# Antibody variants against a PilZ domain-containing protein

The target, a PilZ domain-containing protein from Oxalobacteraceae: MTDPRREHVRRLLQVDAYITDSHGQHPLTVQIIDIARMGVAFVSDRPMPTGAQFVLHFSFPGSAIRNEITLTVVHSAPIGTHGRYRNGARFLTISEDCAERIFEYVTTAPA

The starting antibody Fv: VH: QITLKESGPTLVKPTQTLTLTCTVSGFSVSSYATHWIRQPPGKALEWLGVILLSGRKYYNAAFMSRLTITKDNSKNQVVLTMNNMDPVDTATYYCARMTMIILAIDYWGQGTLVTVSS VL: DIQMTQSPSSLSASVGDRVTITCKASQDIDDELAWYQQKPGKAPKLLIYDAENRFTGVPDRFSGSGYGTDFTFTISSLQPEDIATYFCQQLDPYSTTFGQGTKLEIK

Predicted complex (target, then binder):
Amino acid sequence: MTDPRREHVRRLLQVDAYITDSHGQHPLTVQIIDIARMGVAFVSDRPMPTGAQFVLHFSFPGSAIRNEITLTVVHSAPIGTHGRYRNGARFLTISEDCAERIFEYVTTAPA
Amino acid sequence: QITLKESGPTLVKPTQTLTLTCTVSGFSVSSYATHWIRQPPGKALEWLGVILLSGRKYYNAAFMSRLTITKDNSKNQVVLTMNNMDPVDTATYYCARMTMIILAIDYWGQGTLVTVSS
Amino acid sequence: DIQMTQSPSSLSASVGDRVTITCKASQDIDDELAWYQQKPGKAPKLLIYDAENRFTGVPDRFSGSGYGTDFTFTISSLQPEDIATYFCQQLDPYSTTFGQGTKLEIK
Repeated sequence: MTDPRREHVRRLLQVDAYITDSHGQHPLTVQIIDIARMGVAFVSDRPMPTGAQFVLHFSFPGSAIRNEITLTVVHSAPIGTHGRYRNGARFLTISEDCAERIFEYVTTAPA
Repeated sequence: QITLKESGPTLVKPTQTLTLTCTVSGFSVSSYATHWIRQPPGKALEWLGVILLSGRKYYNAAFMSRLTITKDNSKNQVVLTMNNMDPVDTATYYCARMTMIILAIDYWGQGTLVTVSS
Repeated sequence: DIQMTQSPSSLSASVGDRVTITCKASQDIDDELAWYQQKPGKAPKLLIYDAENRFTGVPDRFSGSGYGTDFTFTISSLQPEDIATYFCQQLDPYSTTFGQGTKLEIK
């Protein structure tokens, strides 16, 4: 079994986003830190249980396209002293067009 | 039923331009990346290039000066054009679908043998 | 350009044997490697993606492992229908390369 956390090239991505349950309910605002082909890191104001599943909603900077990805939390750890948590998550369900947008983002170096 | 089928000439003279058309069914070329790959008789597979969902293209550096890959979403087709053919280009040519989710080629066409000969 | 060196180039084994094929990449490719089966006169079929994951419908006897530069493909109990050439493929964002293949025969 491969370790899904950060096994692929990742690129910084600092955007506001939100997570919901599978029915689009109970939104929680989060901040994405970085993204890879199969995973994402984000900051939340509460711990995220390992194995918990959420739908991540975000757009890349400068794009109106809304991406929706079902993810599962791999780990969650406190950062600093301000009640914030760094969360690592892997993707469970992603569309082909979203996967390509992420692929292009992570493989295209910033100029 | 997901299928890809290569069509075009099976015999080409040296210096001529080869045009192969990949016609797909069971999915849209606008929704998946398509590769062109060839296999000379008895030899290993050689990657030629890819056209992504976005239309962005990447080519094998060894062939890029004479390759063009295009697609027509309305016809559900991907087209390979290869200039200045030589007998060493004799091979079975495949188009193949790549899924970006698993980053692998999950479906291949049956292939078409192109012979380059006088 | 990433080179994939596959070994052995050919292999003969008996039904029921464990078969092992290796691929070595010229530089670190993490786990972005696929394994394909190609029967004579046919197009390749995907068996393993991301080094270790079986594609849908692939029998349990096929497995893969590895990370970085050294990758292994295993058939746990060889069956008569497994006669084929097997290829690895690395997937790089801007290019991809195949191993030269391993021809597997049943003795």

The site centered on a target helix, where acidic Glu96, Glu100 and Glu104 lay alongside Ala99, Phe103 and Thr107. Loops added Ile94, Arg37 and a stretch near the N-terminus. The heavy chain covered most of the helix, while the light chain met Arg37, Glu7, His8 and Thr107.

Antibody residues are labeled heavy or light, all others are the target's, and numbering is sequential along each chain. All structures and binding effects were computed, and none has been tested by experiment. Each mutant was compared with its parent, the best design up to that point.

## Heavy I102D

Heavy I102D was expected to reduce affinity sharply and was dropped. This CDR-H3 isoleucine had only grazed Arg37, yet the aspartate mutant could not be placed reliably on the target. So small a contact does not explain the loss; the isoleucine may have supported the loop's shape.

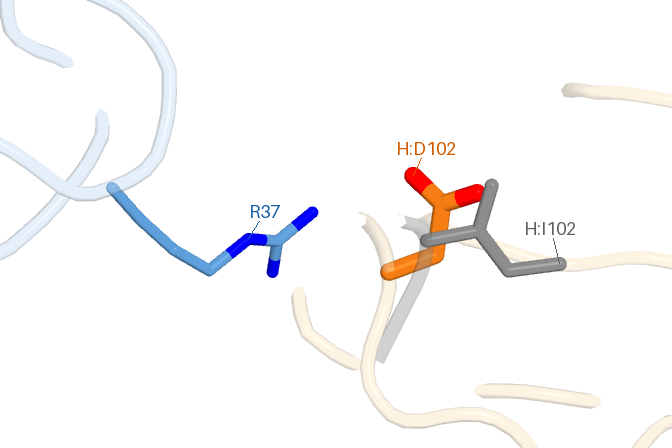
Heavy I102D laid onto the parent's pose near Arg37, with the old side chain gray, the new one orange and the target blue. Throughout, dashed lines are the polar contacts of just the one model drawn; the discussion ignores those that don't recur across predictions.

## Heavy I101Y

A large drop in predicted affinity ruled out heavy I101Y. In CDR-H3, the isoleucine had rested against Ile94, Ser95 and Glu96, whereas tyrosine left the binding mode uncertain. The aromatic ring was probably too bulky for that space.

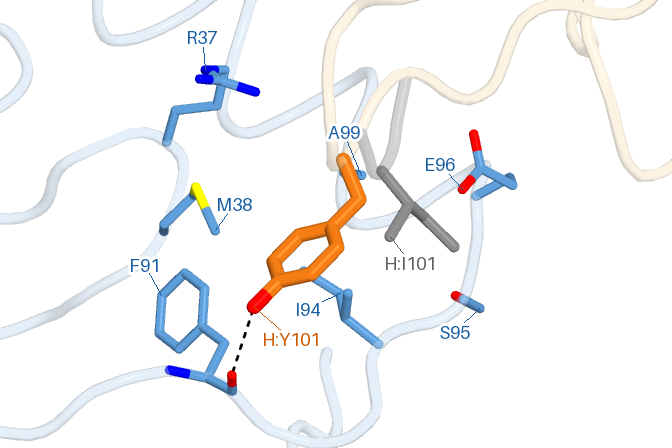
Heavy I101Y with target residues including Ile94, Ser95 and Glu96.

## Heavy S54R

Heavy S54R left expected affinity about the same, so serine stayed. Its backbone hydrogen bond from CDR-H2 to Glu100 gave way to arginine salt bridges with Glu100 and Glu104. The new positive charge also sat close to the target's Arg101, and that repulsion may have offset the attraction.

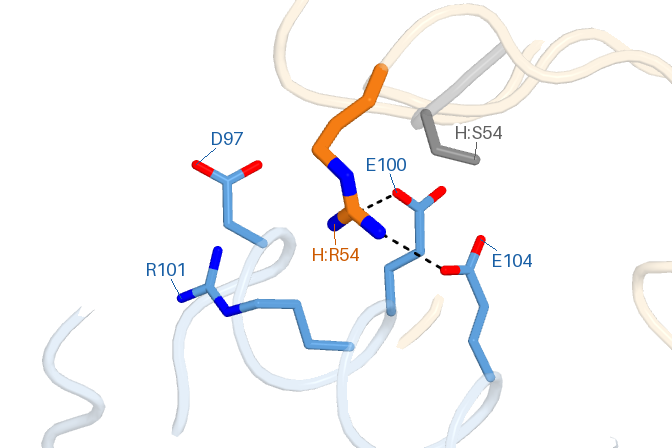
Heavy S54R beside Asp97, Glu100, Arg101 and Glu104.

## Light D50Y

No real change in affinity was predicted for light D50Y, and the parent stood. The CDR-L2 aspartate had formed a salt bridge with Arg37. Tyrosine lay against the same arginine and hydrogen-bonded to it, apparently an even trade.

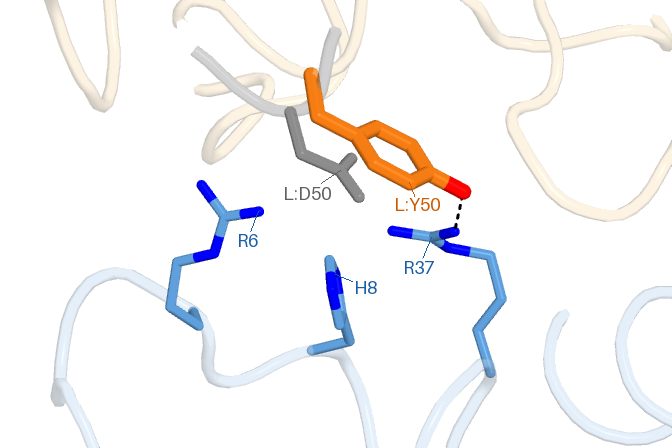
Light D50Y with Arg6, His8 and Arg37.

## Light D31T

Light D31T, in CDR-L1, was expected to leave affinity essentially unchanged and was not kept. Aspartate had hydrogen-bonded to His8, which threonine only brushed. The salt bridge from light Glu32 to Arg37 and the hydrogen bond from light Tyr67 to the Glu7 backbone also disappeared, while light Tyr94 gained a hydrogen bond to Thr107. This part of the interface seemed to tolerate rearrangement.

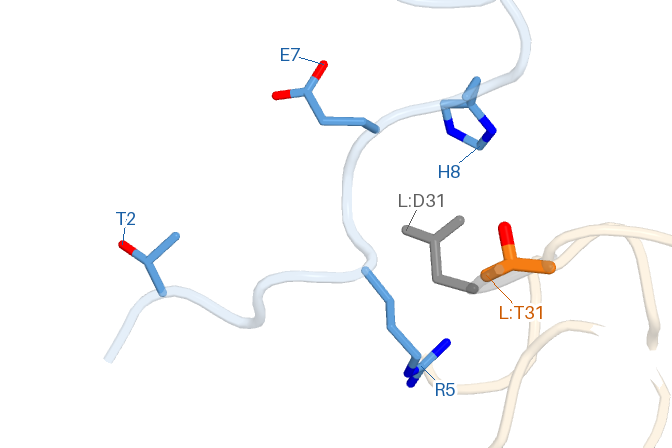
Light D31T near Thr2, Arg5, Glu7 and His8.

## Light E32N

Predicted affinity held steady with light E32N, so glutamate remained in CDR-L1. The shorter, neutral asparagine gave up the salt bridge to Arg37 and scarcely reached it. Light Glu52 meanwhile gained packing and a salt bridge with Arg6, which may have compensated.

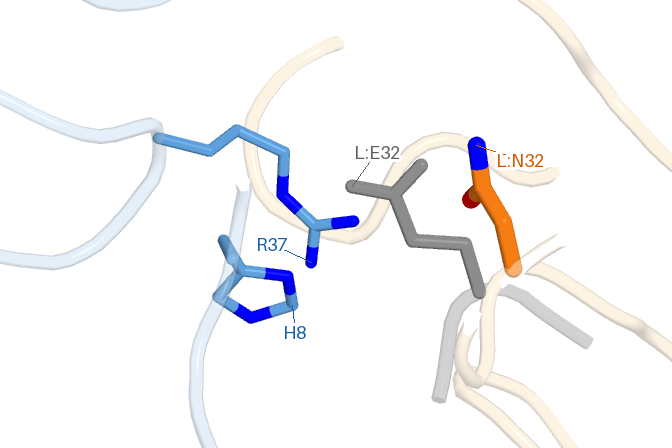
Light E32N beside His8 and Arg37.

## Heavy L53N

Heavy L53N made little difference to expected affinity and was set aside. The CDR-H2 leucine had lain across Glu96, Asp97 and Glu100. Asparagine retained the packing and backbone hydrogen bond at Glu100 and added hydrogen bonds to Asp97 and Glu100. On this acidic surface, polar contacts seemed able to replace some packing.

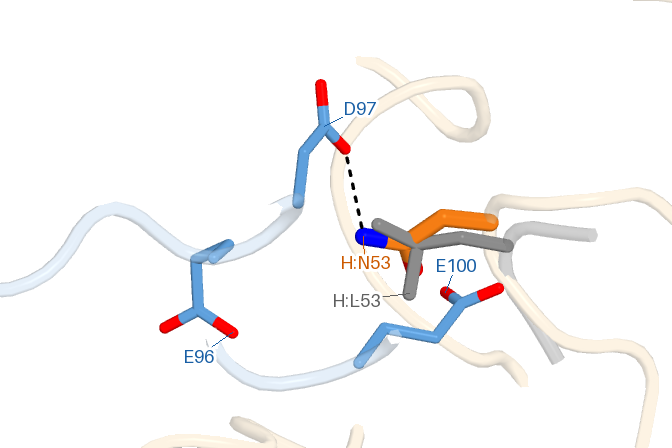
Heavy L53N with Glu96, Asp97 and Glu100.

## Heavy L52D

The swap heavy L52D was expected to reduce affinity greatly and was rejected. Leucine, also in CDR-H2, had pressed against Glu100, but the mutant had no dependable bound position. Putting a carboxylate near Glu100 and Glu104 likely added repulsion while removing nonpolar contact.

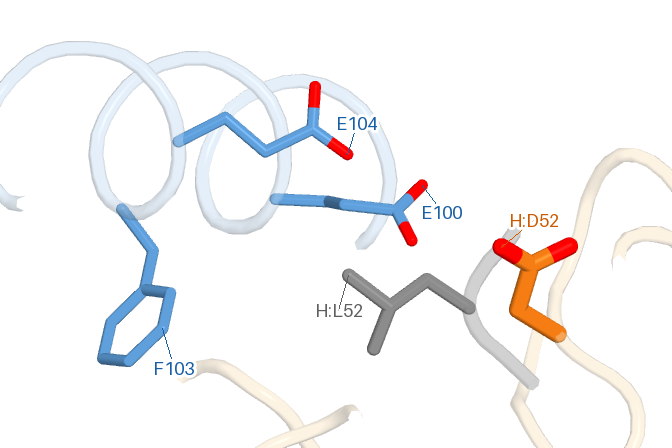
Heavy L52D near Glu100, Phe103 and Glu104.

## Heavy M100E

Computed affinity fell steeply with heavy M100E, and methionine stayed. From CDR-H3 it had packed along Ala99, Glu100 and Phe103 and made a backbone hydrogen bond to Glu96. No trustworthy complex emerged with glutamate, whose charge probably suited neither the nonpolar patch nor the acids around it.

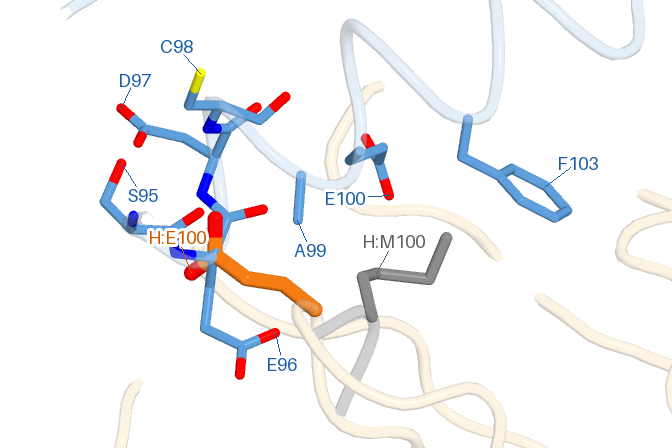
Heavy M100E laid onto the parent's pose, with residues including Glu96, Ala99, Glu100 and Phe103.

## Heavy I101W

Heavy I101W was expected to reduce affinity severely and went no further. In place of isoleucine's fit against Ile94, Ser95 and Glu96, tryptophan gave no well-defined binding mode. Together with the tyrosine mutant, this suggested a size limit.

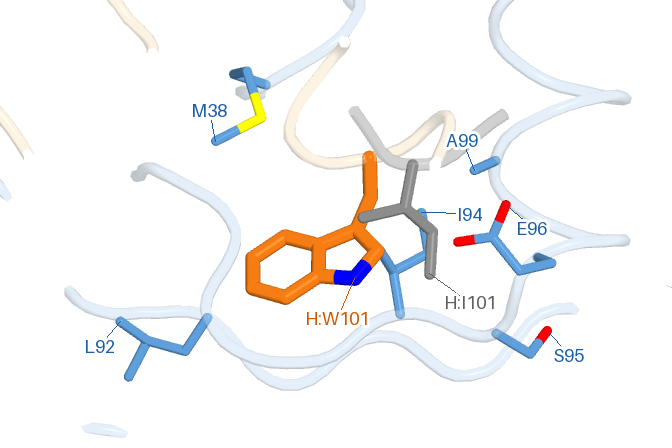
Heavy I101W among target residues including Met38, Ile94, Ser95 and Glu96.

## Light Y94K

Light Y94K was expected to enhance affinity, and this mutant became the parent. Lysine preserved the CDR-L3 tyrosine's hydrogen bond to the Thr107 backbone and also packed against that residue. Elsewhere, heavy Tyr58 gained a hydrogen bond to Glu104. The flexible side chain may have let the antibody settle more closely against the helix.

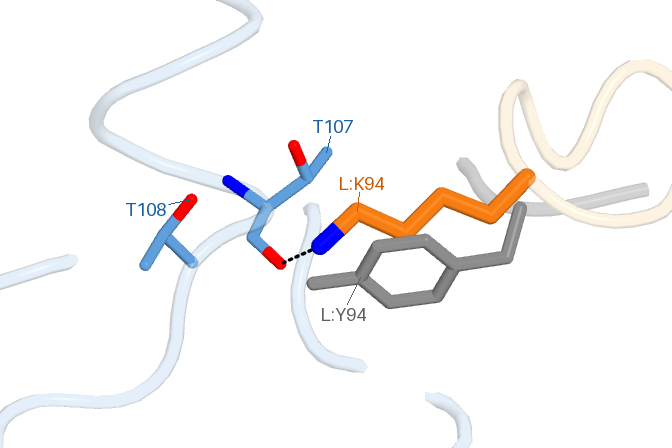
Light Y94K beside Thr107 and Thr108.

## Heavy T99S

Predicted affinity rose with heavy T99S, which was carried forward alongside light Y94K. Threonine and serine both hydrogen-bonded to Glu96, so the differences lay elsewhere. Heavy Ile101 gained a backbone hydrogen bond to Arg37 and light Lys94 gained a hydrogen bond to Thr107, while heavy Leu52 lost packing against Glu104. Removing a methyl group may have let CDR-H3 adjust while keeping the hydroxyl engaged.

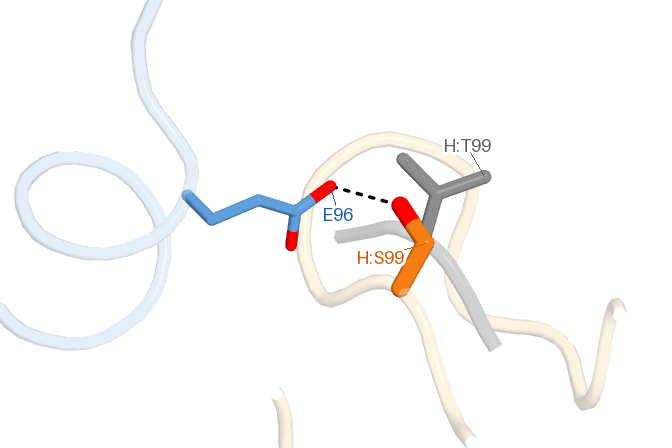
Heavy T99S with Glu96.

## Heavy I101T

Against the updated parent, heavy I101T was expected to reduce affinity, so isoleucine remained. Threonine still packed against Ile94 and Glu96 and hydrogen-bonded to the latter, but lost the Ser95 contact and the backbone bond to Arg37. The new polar contacts apparently could not replace the fit of a medium-sized hydrophobic residue.

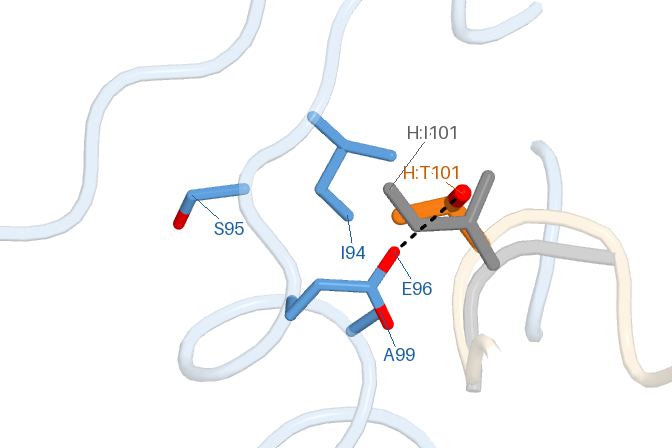
Heavy I101T near Ile94, Ser95, Glu96 and Ala99.

## Light L91Q

Light L91Q enhanced expected affinity and joined the parent. Neither leucine nor glutamine at this CDR-L3 position touched the target consistently, although heavy Leu103 regained the packing against Phe103 seen in the starting design. The effect was presumably indirect, perhaps through the way the light chain supported CDR-H3.

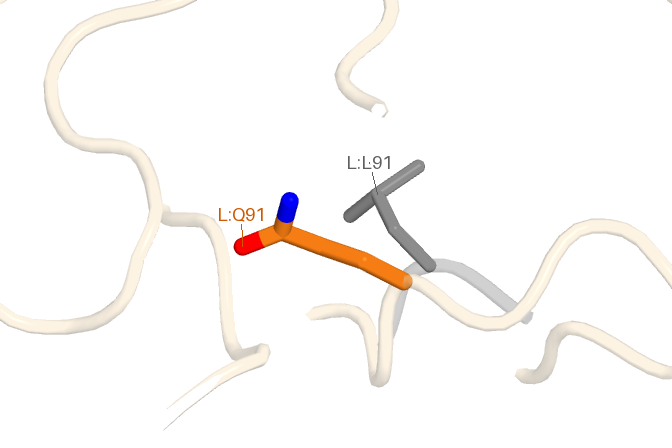
Light L91Q, with no target residue near enough to show.

## Light E52W

With light E52W, expected affinity stayed about level and the parent was retained. The CDR-L2 glutamate had packed against Arg6 and formed a salt bridge with it, whereas tryptophan leaned on Thr2. One contact near the N-terminus seemed to substitute for another.

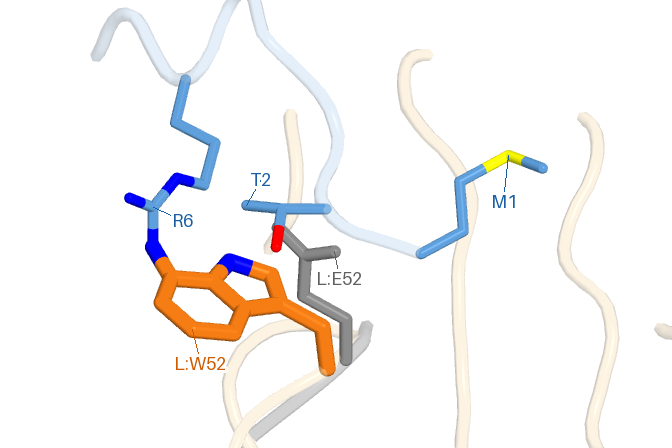
Light E52W with Met1, Thr2 and Arg6.

## Light Y94K, heavy T99S and light L91Q together

The best design carried these three swaps and was expected to have much higher affinity than the start.

Its sequence: VH: QITLKESGPTLVKPTQTLTLTCTVSGFSVSSYATHWIRQPPGKALEWLGVILLSGRKYYNAAFMSRLTITKDNSKNQVVLTMNNMDPVDTATYYCARMSMIILAIDYWGQGTLVTVSS VL: DIQMTQSPSSLSASVGDRVTITCKASQDIDDELAWYQQKPGKAPKLLIYDAENRFTGVPDRFSGSGYGTDFTFTISSLQPEDIATYFCQQQDPKSTTFGQGTKLEIK

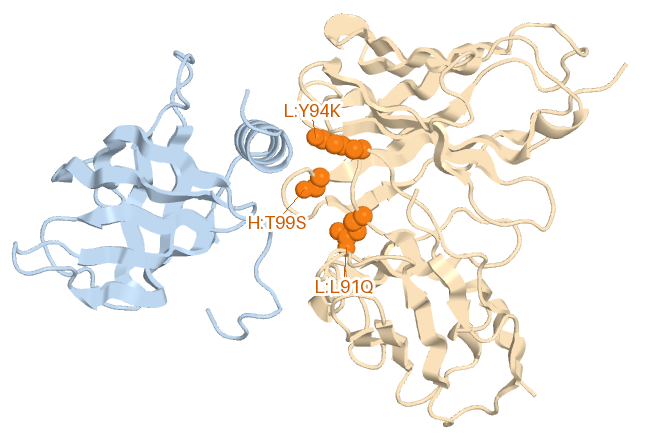
The whole final complex, with the target pale blue, the antibody pale orange and the changed side chains as orange spheres.

## What this target wants from a binder

The predictions favored a hydrophobic CDR-H3: heavy Met100 against Ala99 and Phe103, heavy Ile101 against Ile94 and Glu96, and heavy Ile102 near Arg37. Heavy Leu52 added packing at Glu100. Around this core, they preferred a small hydroxyl side chain at heavy 99, lysine at light 94 and glutamine in a supporting role at light 91.

Heavy 53 and 54 and light 31, 32, 50 and 52 each tolerated the one alternative tried, and extra salt bridges or hydrogen bonds did not ensure higher predicted affinity. The swaps to avoid, by these predictions, were acidic residues at heavy 52, 100 or 102, and either a large aromatic or the smaller, polar threonine at heavy 101.